# Fitting an antibody to the basic surface of ribosomal protein uS9

A loop lysine, wedged among aromatic antibody side chains and paired with an aspartate, marked this site on small ribosomal subunit protein uS9 from Planctomycetota. Beside the loop lay strands rich in arginine. All structures and binding effects were computed, and none was measured experimentally.

Target sequence: MVAVKKDKINGDALGTGRRKSSIARVRVRAGSGKVTINRKPLEAYFVNDQDREAIVQTLESCSVREAVDVLVRVHGGGTTGQAGAVRMGLARALVSFNEEHFHTLRDGDFLTRDSRMKERKKPGLRGARRGVQFSKR

Starting antibody Fv: VH: EVQLVESGGGLVKPGGSLKLSCTASGFTFSDYAMSWVRQTPEKRLEWVAFISSDGGDKYYPDTVKGRFTISRDNAENTLYLQMSSLKSEDTAIYYCARAHYEDEAYWGLGTTLTVSS VL: DIQMTQSPSSLSASLGGRVTITCKASQDVGEEVAWYQHKPGKGPRLLIHYADDLMPGIPSRFSGSGSGRDYSFSISNLEPEDVATYYCLQNDDTVSFGAGTKLELK

In silico complex, binder last:
């Protein structure tokens, strides 16, 4: 279960994410869709479209892209690892912001470090590796 | 320039009530969450209340929950702390604080409450 | 309640010297630690947030570090204006302050 954390001095919902050697501390507050990474706009920090989209998709999955502002401090690793850490931290912060987001984010695999298991189960095939019941989808 | 000015402190008997005010200027008050923090005579700092920018969320530690109420009037740029059932342990200097992550934090100079028989 | 155990309670150091103050949290606070300077007759002043992130306008001779439960704050090249009481604070979901460290110059 994802712990709900809030900063009672500043009023932000909190989430921490890790990916490889990257660590992201994410804050979410009511707002207008502003996303700031290490004091820079999202588009200035994550220039790669896939890295940016990881963050945008997380916000859109909860239908809050234009309803919250996001502040991130991230360090370590390369930009793709950092984007993954931010995605995880943002998902956790969104649960802290409104617990109703939990099911949407869990079902979309935003709350795990490794989403490779999801892809392996998608084809309905069970291939060379055991490890899965053939899924219930 | 950002200014926060607390007022309304004084001497109150145990069981009494008092309302503190904090007038803000030099910034858009309605954009910021606000807090009350107190310094005890032993020089310890204790958080006592938080209110969100629109007033929709309020939080208190257990030591004051049920006795203190934070509120704000965004049209008058004023933060309030209504205190009731006061105890000698509530004796402190009360600070109004605007803390905004990654921006400058501002605190007022404080107003003193003394709770004594 | 998360307790912040701050050490030492007081210290004396020479101008130009270096001091270090520590805070130990009773549980992991995820680097949600701040350091405040408080002088008599003034409101507290935020120096560092997020354990090691210096606030705008604060001289670089102030620094912070730490993770998990263990946090440190240092002042190098001590100046007369650094005479104050220093407090750590954690704000990981709750808010609690250390007991403070009174700094004096020899």
């Amino acid at each position: 279960m994802v712990a709900v954390k809030k900063d009672k001095i500043n009023g932000d919902a909190l989430g921490t994410g890790r990916r490889k050697s990257s660590i992201a501390r994410v804050r979410v507050r009511a707002g207008s869709g502003k996303v700031t990474i290490n004091r820079k706009p999202l588009e200035a920090y994550f220039v790669n479209d896939q890295d940016r989209e990881a963050i945008v998709q997380t916000l859109e999955s909860c239908s809050v892209r234009e309803a919250v502002d996001v502040l991130v401090r991230v360090h370590g690793g390369g930009t793709t690892g950092q984007a993954g850490a931010v995605r995880m931290g943002l998902a956790r912060a969104l649960v802290s912001f409104n617990e109703e987001h939990f099911h949407t984010l869990r079902d979309g695999d935003f709350l795990t470090r490794d989403s490779r298991m999801k892809e392996r189960k998608k084809p309905g095939l069970r291939g060379a590796r055991r490890g899965v019941q053939f899924s219930k989808r | 320039e950002v200014q926060l000015v607390e007022s309304g402190g004084g001497l109150v008997k145990p069981g009494g009530s008092l309302k503190l005010s904090c007038t803000a200027s030099g910034f858009t008050f309605s954009d910021y969450a606000m807090s009350w923090v107190r310094q005890t005579p032993e020089k310890r700092l204790e958080w006592v209340a938080f209110i969100s920018s629109d007033g929709g969320d309020k939080y208190y530690p257990d030591t004051v929950k049920g006795r203190f109420t934070i509120s704000r009037d965004n049209a008058e740029n004023t933060l309030y702390l209504q205190m009731s059932s006061l105890k000698s342990e509530d004796t402190a200097i009360y600070y109004c604080a605007r803390a905004h992550y990654e921006d400058e934090a501002y605190w007022g100079l404080g107003t003193t409450l003394t709770v004594s028989s | 309640d998360i307790q912040m155990t701050q050490s030492p309670s007081s210290l004396s150091a020479s101008l130009g010297g270096r001091v270090t103050i520590t805070c130990k949290a009773s549980q992991d606070v995820g680097e949600e630690v701040a350091w405040y300077q408080h002088k008599p007759g003034k409101g507290p002043r935020l120096l560092i947030h997020y354990a090691d992130d210096l606030m705008p306008g604060i001289p670089s001779r102030f620094s912070g570090s730490g993770s998990g439960r263990d946090y440190s704050f240092s002042i190098s090249n001590l100046e007369p204006e650094d005479v104050a009481t220093y407090y750590c604070l954690q704000n990981d979901d709750t808010v609690s302050f250390g007991a403070g460290t009174k700094l004096e110059l020899k």

HC and LC denote the antibody's heavy and light chains, each numbered sequentially. The starting Fv was the first lead.

## 1. HC F50Q and LC D53Y

The HC F50Q/LC D53Y candidate, set against the current lead, was predicted to be a weaker binder. In CDR-H2, HC F50 had rested against the target loop from K8 to G11, while LC D53 in CDR-L2 formed salt bridges with target R39 and R73. No reliable pose emerged, but losing either the ring or the charge could have been costly.

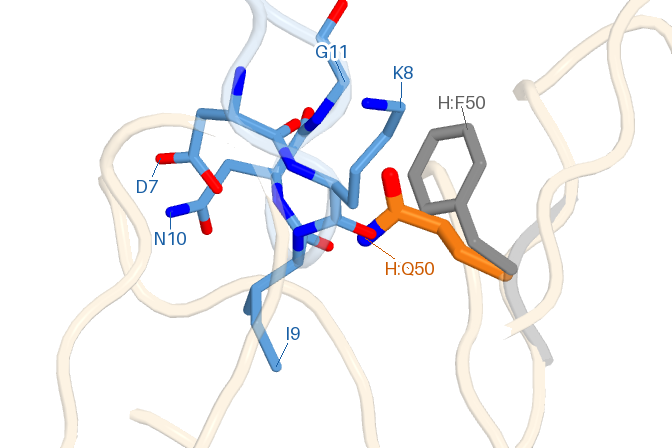
HC F50Q overlaid on the earlier pose near target D7 to G11, with the old side chain gray, the new one orange and target residues blue. Dashes in these pictures mark polar contacts in a single prediction; the text counts only contacts that most of the models share.

## 2. HC H100F and LC D93W

With HC H100F and LC D93W, computed binding weakened relative to the current lead. HC H100 in CDR-H3 had hydrogen-bonded to target N10 and R29. LC D93 in CDR-L3 had bonded to the target K6 backbone and paired with K8. The new pose was uncertain, though tryptophan could not supply that carboxylate chemistry.

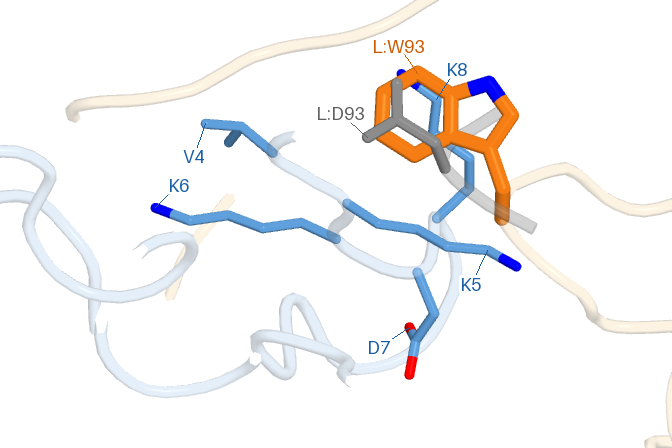
LC D93W beside target V4 to K8.

## 3. LC A51G and LC N91H

The LC A51G/N91H candidate's predicted affinity increased, and it became the current lead. LC position 51 made no stable contact in either form. In CDR-L3, LC H91 kept the hydrogen bond to target D7 and also reached I9, suggesting that its ring added packing while remaining polar. Elsewhere, HC E102 paired with target R29 but approached the like-charged D69, LC D28 paired with target R25, and CDR-H3 lost its backbone bonds to target N10. Neither replacement was tested alone.

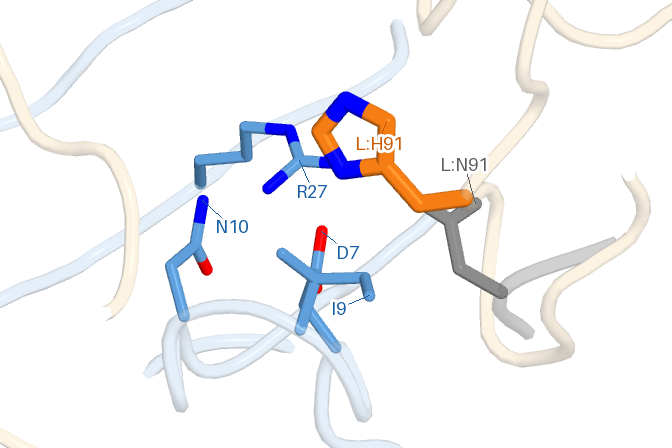
LC N91H with target D7, I9, N10 and R27.

## 4. HC F50Y, HC S53D, HC E102Q and LC D92K

Combining HC F50Y, S53D and E102Q with LC D92K gave a weaker predicted binder than the current lead. HC F50 had lain against the target loop, while HC S53 had no lasting contact. HC E102 and LC D92 had paired with target R29 and R25, respectively. Neutralizing one acid and reversing the other probably suited these arginines poorly, although no dependable pose was available to show it.

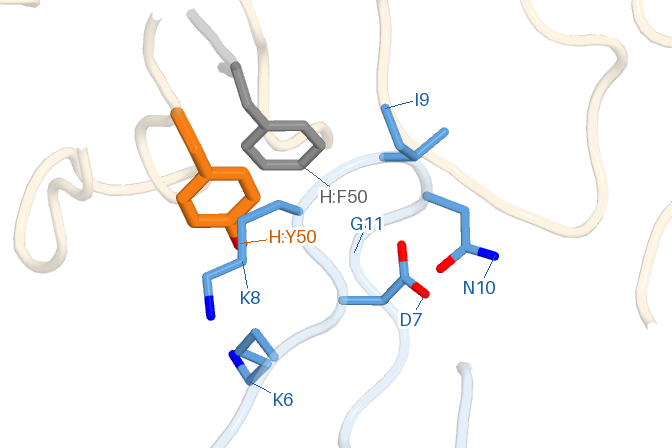
HC F50Y beside target K6 to G11.

## 5. HC H100Y and LC D92Y

For HC H100Y with LC D92Y, modelled binding improved, and the pair was carried forward. HC H100 had by then only grazed target N10, whereas tyrosine packed against I9 and N10. LC Y92 gave up the salt bridge to target R25 but lay against L14 and R25, hydrogen-bonding to T16 and the backbone of G15 and V26. Together, the added packing and polar bonds apparently outweighed the lost charge pair.

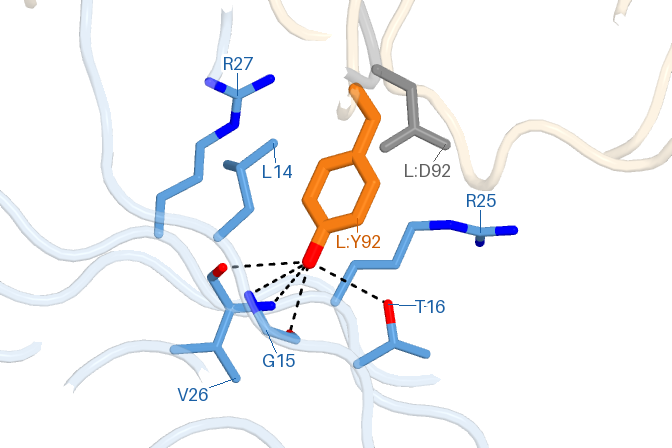
LC D92Y among target L14, G15, T16, R25, V26 and R27.

## 6. HC Y101L and HC D103M

The HC Y101L/D103M candidate's predicted affinity fell sharply. Within CDR-H3, HC Y101 had leaned on target R29, and HC D103 had brushed target R137. Leucine lacks the flat face that an aromatic ring offers arginine, but without a trustworthy pose the cause remained open.

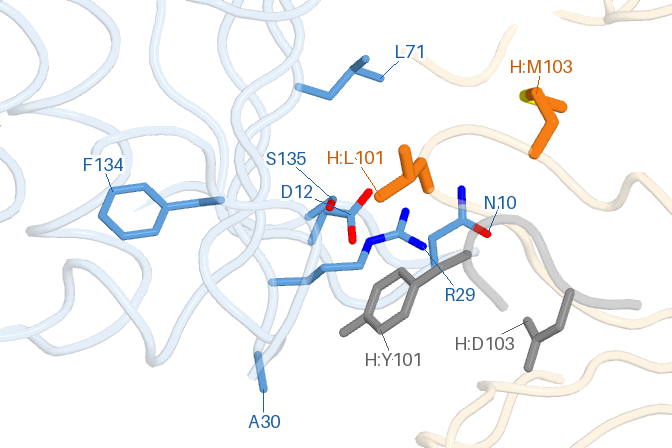
HC Y101L and D103M near target N10, D12, R29, L71 and F134.

## 7. HC Y32F and LC G30A

The HC Y32F/LC G30A candidate was predicted to bind far more weakly than the current lead. HC Y32 in CDR-H1 had only skimmed target K136 and R137, as LC G30 in CDR-L1 had target R25. The candidate could not be placed reliably, and these faint contacts did not explain so large a loss.

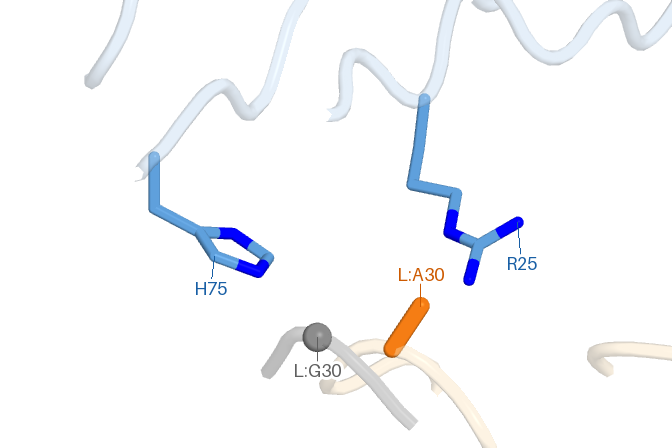
LC G30A near target R25 and H75.

## 8. HC Y101H and LC G30S

With HC Y101H and LC G30S, computed binding weakened greatly. The smaller HC H101 ring only grazed target R29, and LC S30 remained marginal at target R25. The pose shifted, separating HC Y59 from target K6, LC E31 from target R73, and LC Y92 from target L14. The penalty thus seemed spread across the interface.

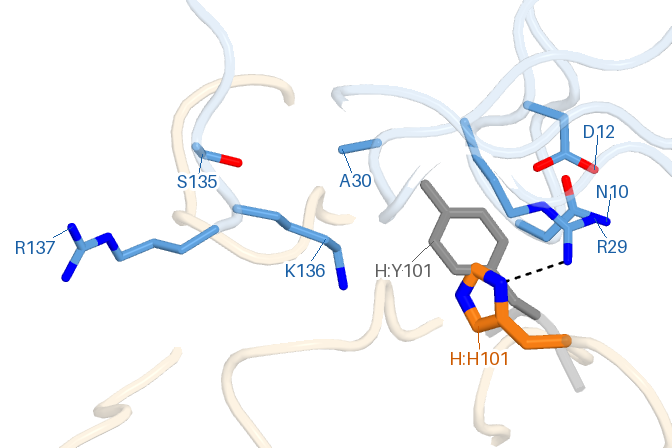
HC Y101H near target N10, D12, R29 and R137.

## 9. HC A99Y and LC E32A

The HC A99Y/LC E32A candidate's predicted affinity dropped steeply. In CDR-H3, HC A99 had sat against target N10, but the bulkier tyrosine met I9 instead. In CDR-L1, alanine removed the LC E32 salt bridge to target R27. The pose moved, breaking hydrogen bonds from LC H91 to target D7 and from HC S35 to the target K8 backbone. Crowding beside the loop may have contributed.

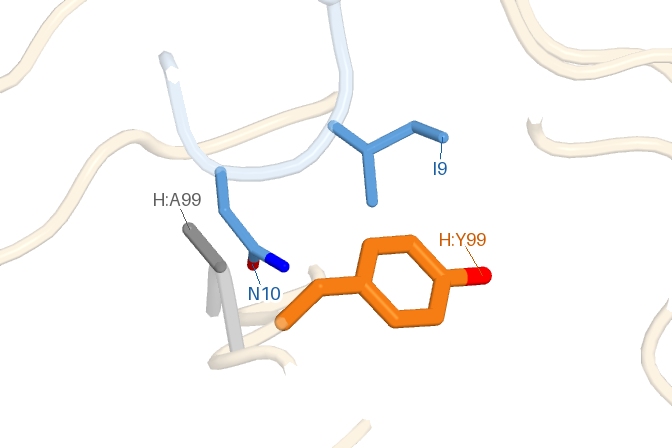
HC A99Y beside target I9 and N10, with the old binder overlaid on the new pose.

## 10. HC D103E, HC E104R, LC G30A and LC E32Q

Combining HC D103E and E104R with LC G30A and E32Q gave a much stronger predicted binder, which became the current lead. Neither new HC side chain held a steady contact. LC A30 packed against target R25, while LC Q32 surrendered its salt bridge and only brushed target D7, L14 and R27.

In the shifted pose, HC E102 took up target R27 and HC Y101 regained its backbone bond to target N10, although HC S35, Y59 and A99 lost loop contacts. Glutamine may have eased repulsion from target D7, which had lain near LC E32 at the start. LC G30A had also appeared in candidate 7, so the gain could be credited only to the combination.

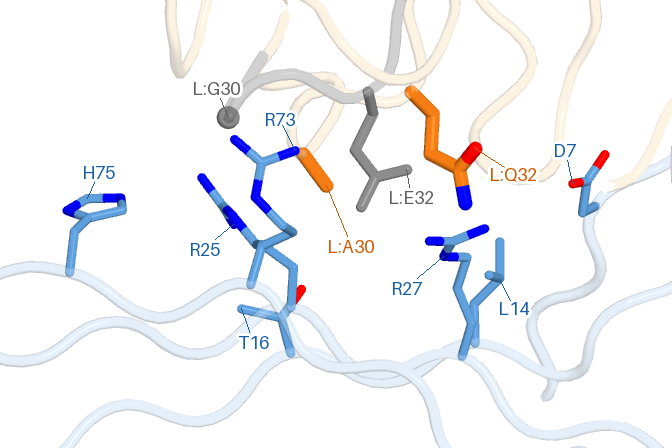
LC E32Q and G30A near target D7, L14, R25 and R27.

## 11. HC D57Q, HC Y59Q, LC H91S and LC T94E

For HC D57Q and Y59Q with LC H91S and T94E, modelled binding was far weaker than the current lead's. HC D57 and LC T94 had been peripheral to target K6 and K8, respectively. HC Y59 had flanked target K8, and LC H91 had engaged target D7 and I9. No clear pose resulted, but removing those rings plausibly left the loop poorly supported.

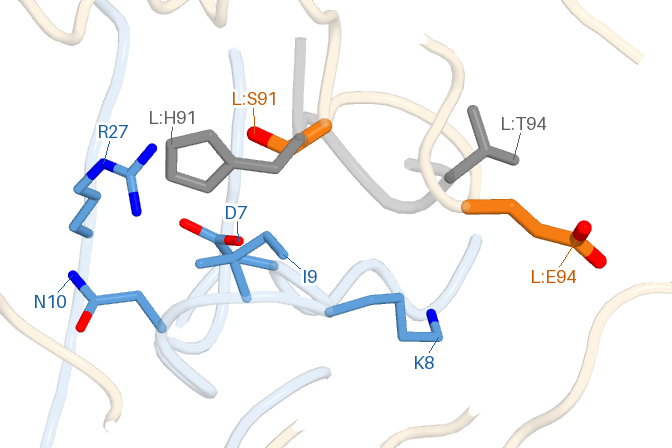
LC H91S and T94E near target D7 to N10 and R27.

## 12. HC A33G, HC F50M, HC Y59N and HC Y101F

The HC A33G/F50M/Y59N/Y101F candidate's predicted affinity decreased greatly, and it adopted a different pose. HC G33 lost alanine's light touch on the target loop, while HC M50 and N59 met target I9 instead of K8. HC F101 left target N10 for a patch including R27, R29 and L71. These new contacts apparently could not compensate for dismantling the aromatic surroundings of target K8.

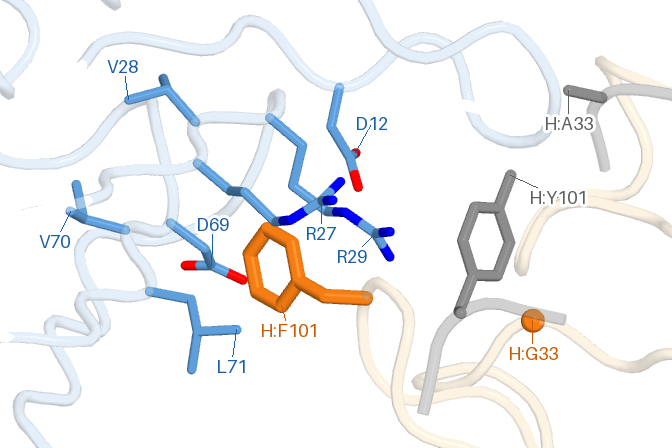
HC Y101F and A33G with target D12, R27, R29, D69 and L71.

## 13. HC F50D and LC Y50E

The HC F50D/LC Y50E candidate, compared with the current lead, was a far weaker predicted binder. HC F50 had covered target K8, I9 and G11. LC Y50 in CDR-L2 had rested on target R27, its backbone bonding to R73. Although the pose was unresolved, the result suggested that acids could not simply substitute for aromatic packing, even on this basic surface.

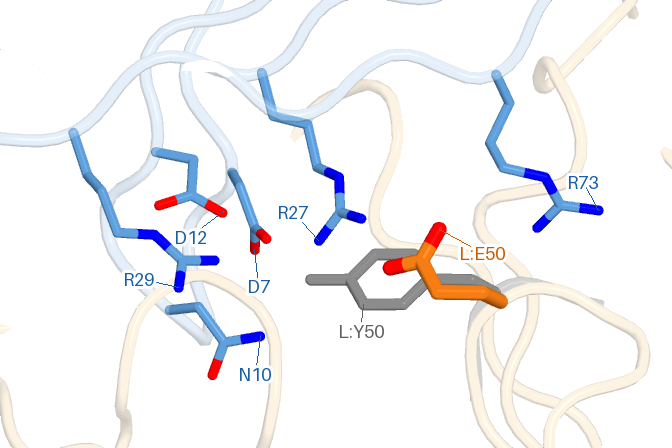
LC Y50E overlaid on the earlier pose near target D7, R27, R29 and R73.

## 14. HC Y101W and LC A30W

With HC Y101W and LC A30W, computed binding weakened substantially. HC W101 left target N10 and spread over a patch including R27, R29 and L71, while LC W30 traded target R25 for T16 and I23. The pose shifted, costing the HC E102 salt bridge to target R29, the LC D28 bridge to target R25, and the LC H91 bond to target D7. The larger rings seemed to gain surface at the expense of polar contacts.

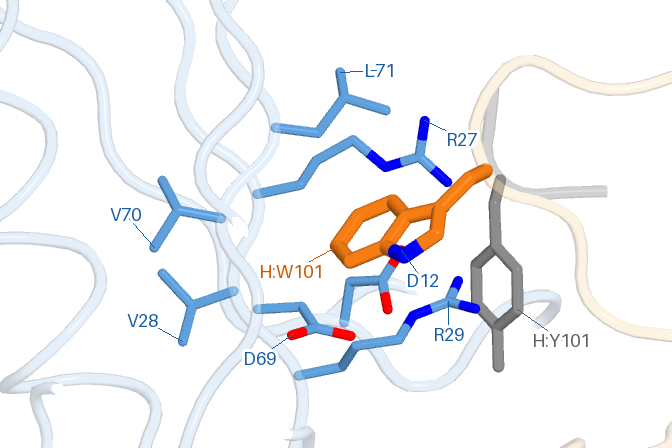
HC Y101W near target R27, R29, D69 and L71, with the old binder overlaid on the new pose.

## 15. HC D57I, LC D53E, LC Y92L and LC D93L

Predicted affinity fell far below the current lead's for HC D57I with LC D53E, Y92L and D93L. HC D57 had been marginal, and LC D53E retained the charge that had paired with target R39. The leucines, however, could reproduce neither the LC Y92 hydrogen bond to target T16 nor the LC D93 salt bridge to target K8. That was a plausible cause, with no reliable pose to confirm it.

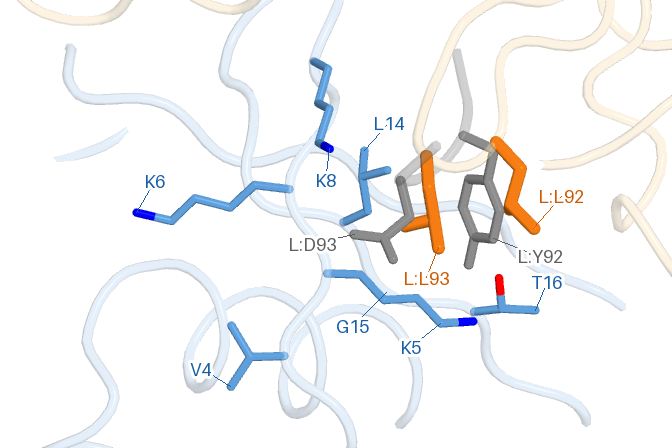
LC D93L and Y92L near target K5, K6, K8, L14 and T16.

## 16. HC D57A and LC L89E

The HC D57A/LC L89E candidate was predicted to bind much more weakly than the current lead. HC D57 had only brushed target K6, and LC L89, at the base of CDR-L3, had just reached target I9. A charge beside isoleucine could be unfavorable, but the pose was uncertain and these slight contacts explained little.

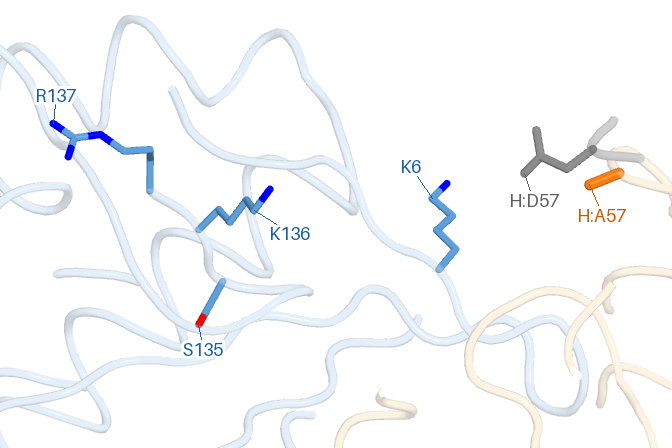
HC D57A near target K6, S135, K136 and R137.

## What the predictions favor

Candidate 10 was the best overall, with a confidently modelled interface and far stronger predicted binding than the start. It carried HC H100Y, D103E and E104R, together with LC G30A, E32Q, A51G, N91H and D92Y.

Final Fv: VH: EVQLVESGGGLVKPGGSLKLSCTASGFTFSDYAMSWVRQTPEKRLEWVAFISSDGGDKYYPDTVKGRFTISRDNAENTLYLQMSSLKSEDTAIYYCARAYYEERAYWGLGTTLTVSS VL: DIQMTQSPSSLSASLGGRVTITCKASQDVAEQVAWYQHKPGKGPRLLIHYGDDLMPGIPSRFSGSGSGRDYSFSISNLEPEDVATYYCLQHYDTVSFGAGTKLELK

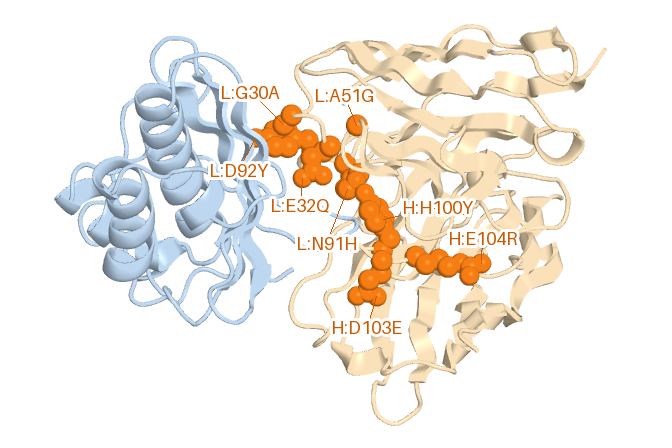
The final complex, with the target pale blue, the binder pale orange and side chains that differ from the start as orange spheres.

Because replacements came in groups, preferences at single positions remained inferences. Around target K8 and I9, the predictions favored aromatic packing from HC W47, F50, Y59 and Y100, supported by LC V95. The loop also called for polar partners: LC D93 for target K6 and K8, LC H91 for target D7, and the backbones of HC Y100 and Y101 for target N10. LC Y92 linked target K5 to the strand at L14 and T16.

The target's arginines were best served by well-placed acids: HC E102 for R27 and R29, LC D28 for R18 and R25, LC E31 for R25, and LC D52 and D53 around R39 and R73. Alongside them, the favored design kept an aromatic LC Y50, a small LC A30 and a neutral LC Q32.

The predictions argued against trading the interface rings for acids or small polar side chains, removing the LC D93 carboxylate, replacing HC Y101, or adding bulk at HC 99 and LC 30.